# Fitting a nanobody to a Shewanella DUF3389 protein

A surface that mixes greasy side chains with charges and exposed backbone poses a chemical problem: a binder must cover the nonpolar parts while replacing the water it strips from the polar ones. The target here, a DUF3389 family protein from an unclassified Shewanella, offered such a surface. All structures and binding effects were predicted by computation, with no experimental measurements.

Target sequence, possibly a single domain: MILNIPLGKIIITAHEVQVRLTSSGVVLQSYCEDLVLLPGPLLLADAGAVRWSLPLSQEAADVMLDVIGPQLLKR

Starting nanobody: QVQLVESGGGLVQAGGSLRLSCAASGSISSSSSMGWYRQAPGKQRELVAAIYSTGGAEYADSVKGRFTISRDNAKNTVYLQMNSLKPGDTAVYYCNLDQLRGSIEGDYWGQGTQVTVSS

Here is the predicted structure of the unmutated complex.
Amino acid sequence: MILNIPLGKIIITAHEVQVRLTSSGVVLQSYCEDLVLLPGPLLLADAGAVRWSLPLSQEAADVMLDVIGPQLLKR
Amino acid sequence: QVQLVESGGGLVQAGGSLRLSCAASGSISSSSSMGWYRQAPGKQRELVAAIYSTGGAEYADSVKGRFTISRDNAKNTVYLQMNSLKPGDTAVYYCNLDQLRGSIEGDYWGQGTQVTVSS
């Protein structure tokens, strides 16, 4: 699954998520199990080597919930 | 392999409307993302709208409430309804299809269609 967003792309595979930020060329990565979706909506990765967060539209958040599953809502 | 054919661009007065179409053909994944990007002279290409295979849509802040993206999955065609056009919307508009096959990304682009908004 690929989500095109204003900041770049979110690439969702079976076990991992990559966020590619277009203007900077930065790539953020997390295992799906390490992601949390917070109110905002805000995507948070706080269990890997690098902590990062990404604001999402509600539509992007809904797709991530559908693809990854309800574990995104709990830690 | 994927081909994208765009149509619907042109010259329009400020406050007017245009509808862009993009027909995709070839080896298209049911999980593909389609959308529209634009590039004005001297600027970087930016996302205008994307529609996800699930039906959810993403919009740039500058076009929210004015532009609507839709997709006809039977025809593999994406549409962009552009209302309340402003001179700042003047750009070349590119259709995009982006998909994964396994871990391999296929990122496909149309040739672009000019949209010019006059005052």

Numbering runs sequentially along each chain, without an antibody scheme. Target residues are labelled as such, and all others belong to the nanobody.

The site comprised strand residues (target M1 to N4, K9, I11 and R20), neighbouring loops (target I5, P6 and S57) and a helix (target E59, A60 and V63). Each mutant was made from, and compared with, the baseline, meaning the best design so far. Replacements were carried forward only when a mutant became the baseline.

## CDR3 and the strands

The first mutant changed N to E at position 96 and D to A at position 98. N96 had grazed target N4, while D98 lay against target I2 and formed a salt bridge with target K9. The pair was predicted to be beneficial and became the baseline. E96 hydrogen-bonded to target N4 and took over the bridge to target K9, although E105 lost its own bridge to that lysine. A98 still covered target I2. Plausibly, the charge now sat where it could serve two partners, leaving a nonpolar group beside the isoleucine.

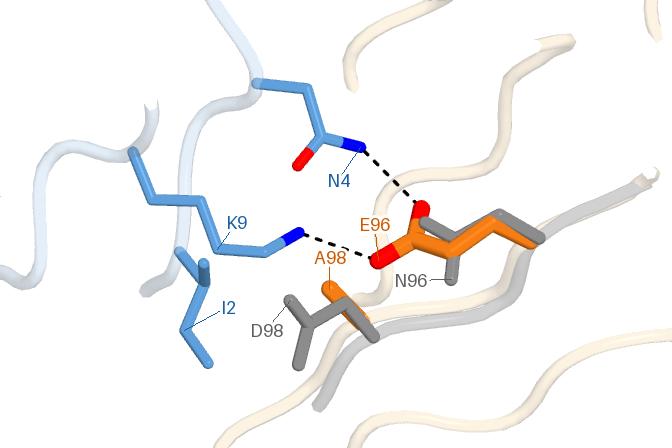
N to E at position 96 and D to A at position 98 with target I2, N4 and K9, showing old side chains in gray, new ones in orange and target residues in blue. In every panel, a dashed line is a polar contact in that particular model; the discussion ignores those that don't recur across predictions.

## CDR2 and the helix

Next came T to I at position 54, G to D at 56 and A to M at 57. T54 had rested on target V63, and the other two only brushed target E59. The set was predicted to be strongly deleterious, and no reliable binding arrangement emerged. An aspartate near target E59 might have been repelled, but no single cause could be isolated.

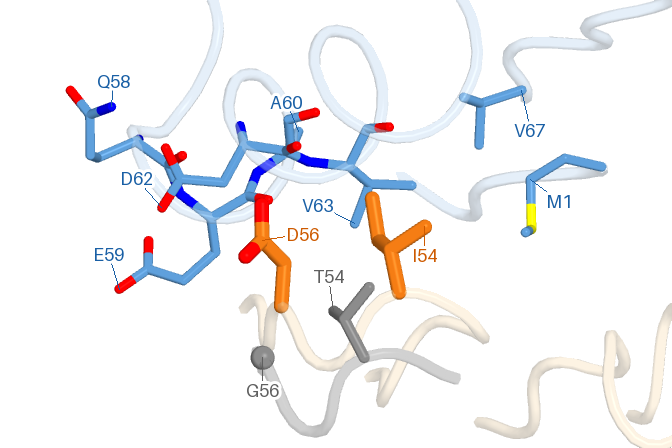
T to I at position 54 and G to D at 56, overlaid on the earlier pose near target E59 and V63.

Another mutant combined Y to W at position 52 with Y to F at 59. Y52 had packed against target L3, E59, A60 and V63 and hydrogen-bonded to the backbone of target N4, whereas Y59 hardly reached target P6. The prediction was strongly deleterious. With no dependable complex to inspect, neither replacement could be singled out.

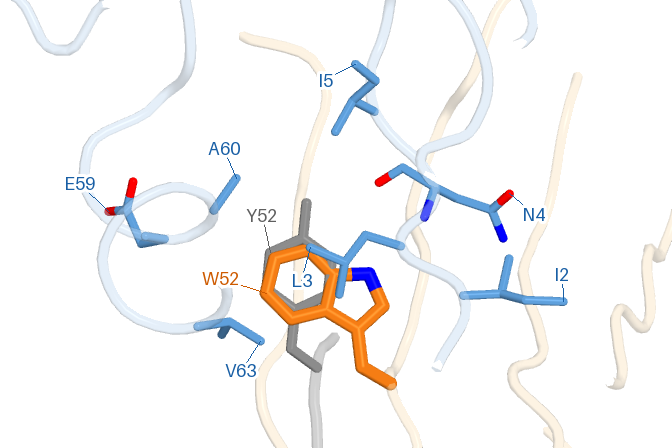
Y to W at position 52 with target L3, N4, E59, A60 and V63.

Y to N at position 59 was paired with D to S at 107. The old residues had lightly touched target P6 and K9, respectively. This mutant was predicted to be deleterious. N59 made no lasting contact, yet S107 hydrogen-bonded to target K9 and E105 regained its bridge there. The contacts did not explain the decline, though Y59 may have supported the nanobody's own structure.

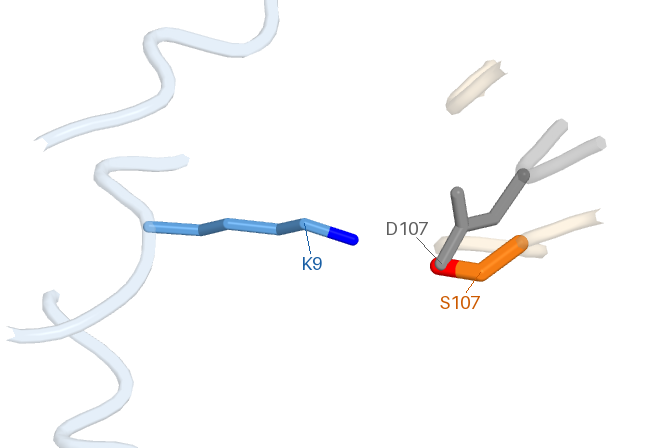
D to S at position 107 with target K9.

Y to F at position 52 came with S to I at 53, altering the residue that bonded to the target N4 backbone and a neighbour that skimmed target M1. A strongly deleterious effect was predicted, with no settled placement. Phenylalanine keeps the ring but cannot donate that hydrogen bond, a likely cost, although the bulkier I53 could also have interfered.

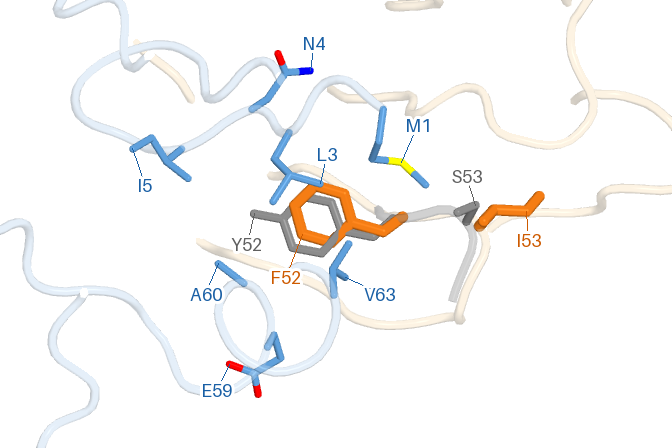
Y to F at position 52 and S to I at 53, overlaid on the earlier pose near target M1, L3, N4 and V63.

## The polar flanks

E to M at position 58 and E to Y at 105 replaced two acids. E58 had lain on target P6 and hydrogen-bonded to target S57, and E105 had bridged to target R20. Together they were predicted to be deleterious. M58 only grazed target N4 and P6, while Y105 packed against target I11 and R20. K64 gained a bridge to target E59, but CDR2 lost some helix packing. The new contacts apparently did not repay those lost.

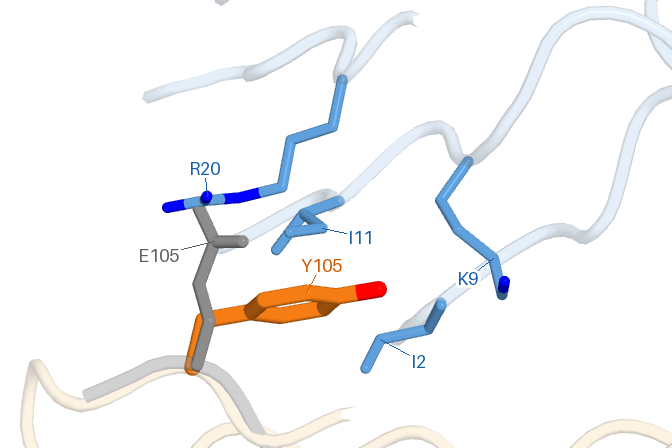
E to Y at position 105 with target I11 and R20, the old binder overlaid on the new pose.

S to E at position 31, at the edge of target M1, accompanied E to D at 105, the partner of target R20. The predicted effect was deleterious. E31 remained marginal and D105 kept the salt bridge, so the contacts offered no clear explanation.

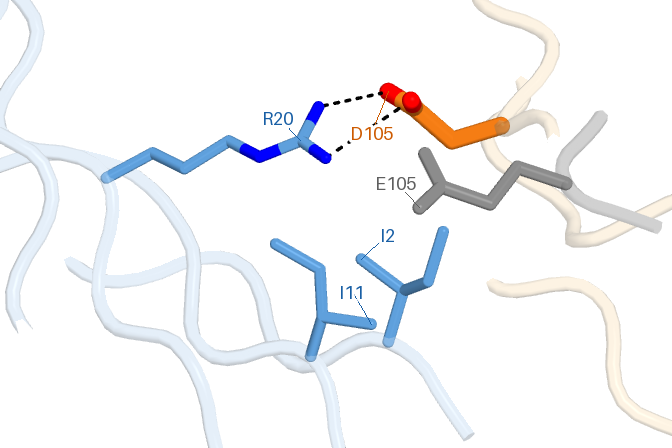
E to D at position 105 with target I2, I11 and R20.

The following mutant carried S to R at position 33 and D to K at 107. S33 had hydrogen-bonded to the backbone of target I2, and D107 sat loosely beside target K9. This was predicted to be strongly deleterious, leaving no credible complex. Arginine may have been too large for the serine's space, and both new positive charges could have repelled target K9.

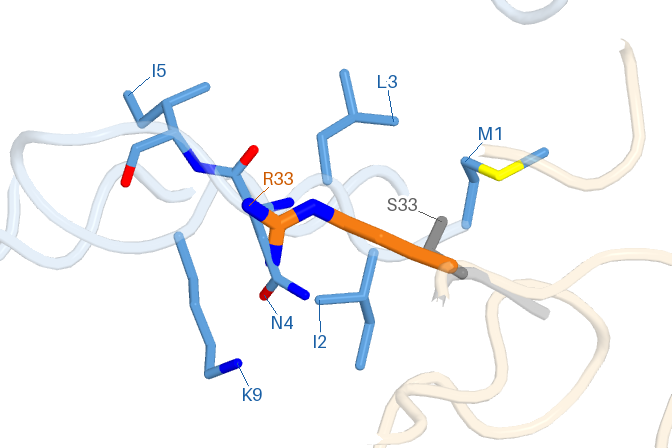
S to R at position 33, overlaid on the earlier pose near target I2, N4 and K9.

## The strand face and the helix edge

E to L at position 96 was tested with L to V at 100. E96 had linked target N4 and K9, and L100 had covered target I2. Modelling predicted a strongly deleterious change. V100 still touched target I2, but L96 barely met target N4 and formed no salt bridge. Losing the carboxylate was the more evident cause, though the shorter valine might have contributed.

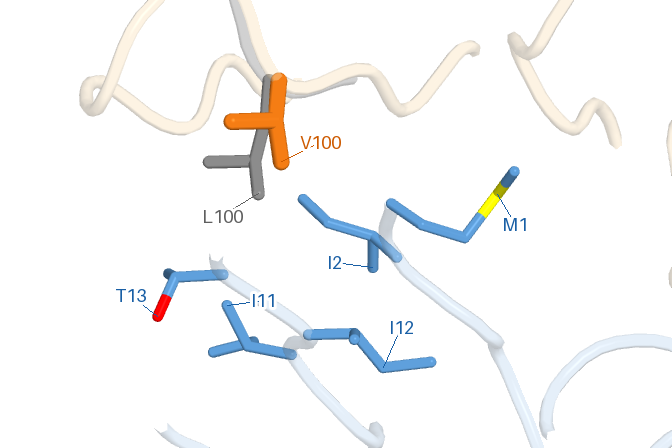
L to V at position 100 with target M1, I2 and I11.

Y to N at position 52 and E to A at 105 replaced the ring against the target helix and the acid facing target R20. They were predicted to be strongly deleterious, and no trustworthy orientation was found. Asparagine can donate a hydrogen bond but probably lacked the reach and packing surface, and alanine cannot pair with arginine.

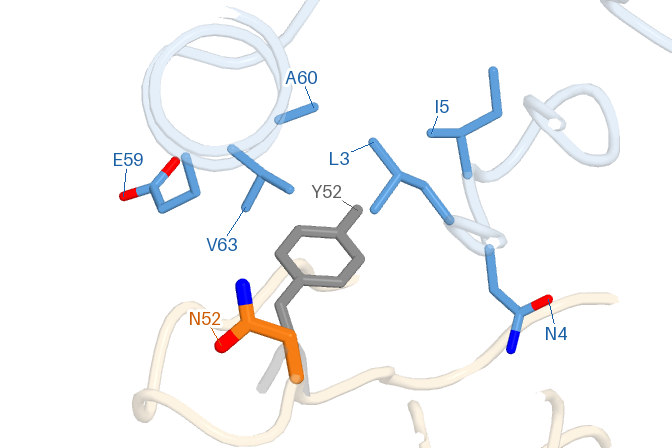
Y to N at position 52, overlaid on the earlier pose near target L3, N4 and V63.

In the next mutant, S to A at position 53 joined E to A at 96. S53 had scarcely touched target M1, whereas E96 engaged target N4 and K9. The predicted result was strongly deleterious, with no defined binding mode. As with leucine at 96, the missing polar bonds were a likely reason.

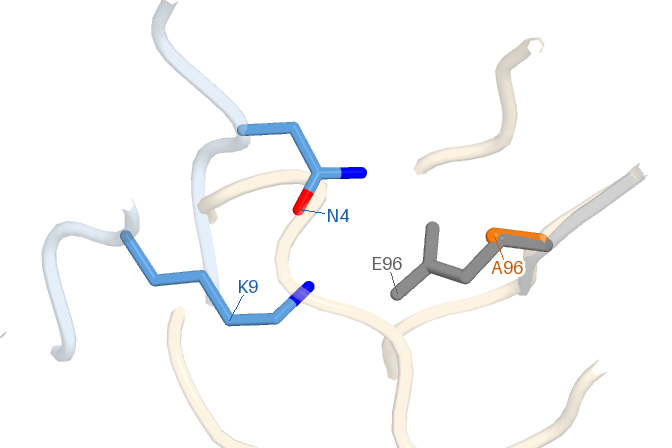
E to A at position 96, overlaid on the earlier pose near target N4 and K9.

Y to F at position 52 returned with E to N at 96, altering residues that bonded to target N4 from both CDR2 and CDR3. This combination was predicted to be strongly deleterious and gave no convincing complex. Losing both a backbone hydrogen bond and the bridge to target K9 could account for that.

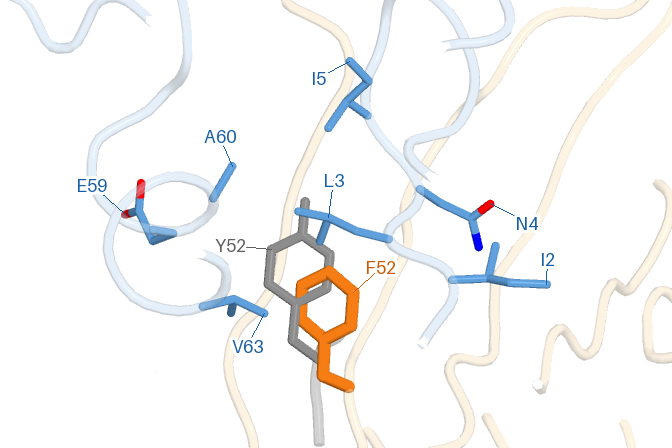
Y to F at position 52 with target L3, N4, E59, A60 and V63.

S to N at position 31, Y to W at 52 and I to R at 104 were then combined. S31 had brushed target M1, Y52 spanned the target strand and helix, and I104 had no regular partner. The trio was predicted to be beneficial and became the baseline. W52 kept the tyrosine's packing and backbone hydrogen bond, while N31 and R104 made no steady contact. T54 gained target M1, E58 target I5 and L100 target I11. Tryptophan offers a broad ring with an NH donor, which plausibly suited the site, but it could not be given sole credit. Its earlier poor showing may have reflected the accompanying F59.

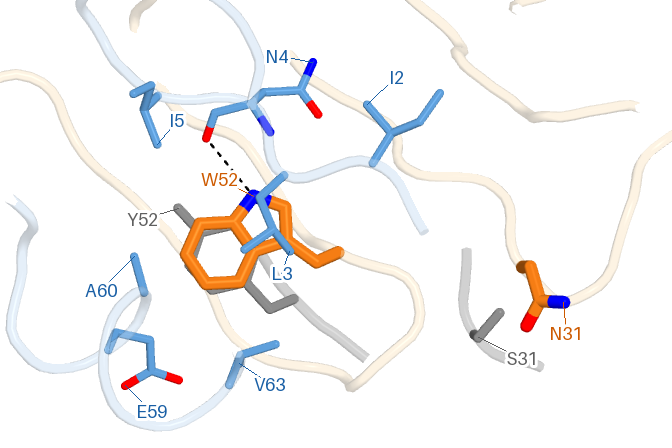
Y to W at position 52 and S to N at 31, with target L3, N4, E59, A60 and V63.

## Around the target loops and helix

T to Y at position 54 went with E to Y at 58. T54 had touched target M1 and V63, and E58 had lain along target I5 and P6 while bonding to target S57. The prediction was strongly deleterious, without a reliable placement. The large rings may have crowded the interface or disrupted the bond to the serine.

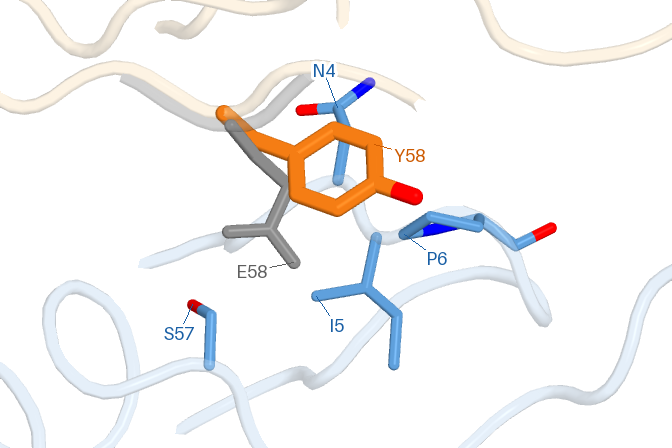
E to Y at position 58, overlaid on the earlier pose near target I5, P6 and S57.

S to P at position 53, near target M1, was coupled with E to Q at 58, the partner of target S57. These too were predicted to be strongly deleterious, and the complex was unresolved. Proline might have distorted CDR2, or the neutral amide might have been a poorer hydrogen-bond acceptor than the acid.

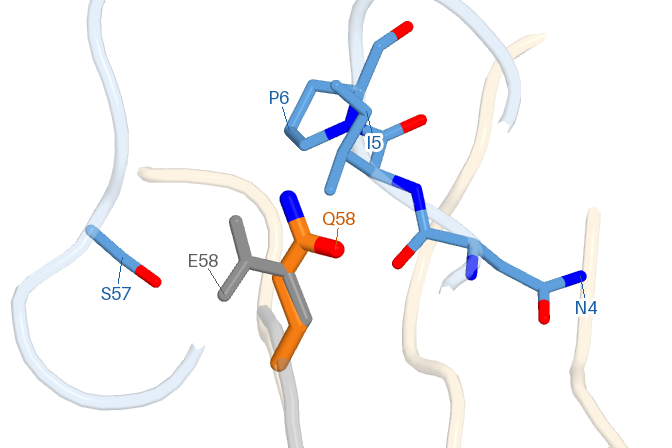
E to Q at position 58, overlaid on the earlier pose near target I5, P6 and S57.

A to M at position 57 reappeared with G to Y at 106. A57 had just reached target E59, and G106 had no consistent contact. This mutant was predicted to be beneficial and became the baseline. The M57 backbone hydrogen-bonded to target E59, Y106 made no steady contact, and E105 gained packing on target I11. The effect may have come through loop positioning. It also suggested that I54 or D56 had been the trouble in the earlier mutant containing M57.

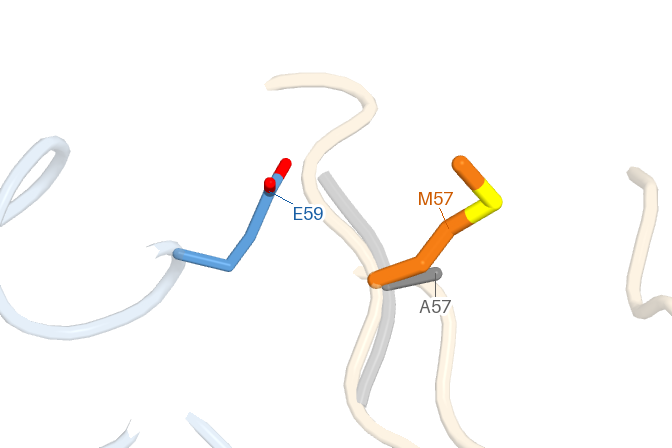
A to M at position 57 with target E59.

E to V at position 58 was combined with E to Y at 105. E58 had contacted target I5, P6 and S57, and E105 now bridged target K9 and R20 while lying on target I11. A strongly deleterious effect was predicted. The nanobody shifted, with V58 on target N4 and Y105 against target I2, K9, I11 and R20. Y37 lost its hydrogen bond to target N4, and L47 its packing on target N4 and I5. The acids had probably helped hold the orientation.

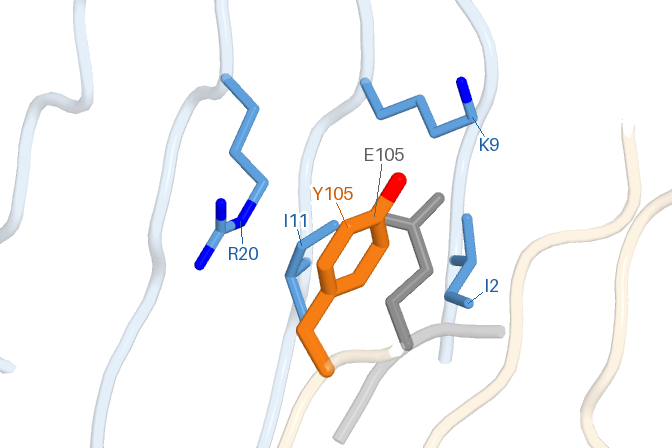
E to Y at position 105 with target I2, K9, I11 and R20.

## What the site favored

The best design carried N31, W52, M57, E96, A98, R104 and Y106. It was predicted to be a large improvement on the start, with a confidently modelled interface.

Final nanobody: QVQLVESGGGLVQAGGSLRLSCAASGSISSNSSMGWYRQAPGKQRELVAAIWSTGGMEYADSVKGRFTISRDNAKNTVYLQMNSLKPGDTAVYYCELAQLRGSREYDYWGQGTQVTVSS

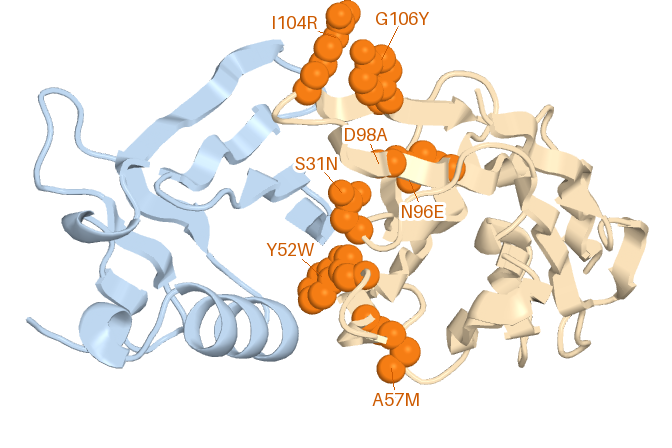
The final complex, with the target pale blue, the nanobody pale orange and side chains that differ from the start as orange spheres.

The predictions favored an aromatic hydrogen-bond donor, W or Y, at position 52, packed between target L3 and the helix and bonded to the target N4 backbone. They favored glutamate at 96 for target N4 and K9, at 105 for target K9 and R20, and at 58 for target S57. Nonpolar A98 and L100 covered target I2, while S33, Y37 and L47 surrounded target N4.

They disfavored mutants that removed those acids, lost the ring or donor at 52, added positive charge near target K9, put bulky residues at 53 or 54, or replaced Y59. Because replacements always came in groups, these preferences remained inferences.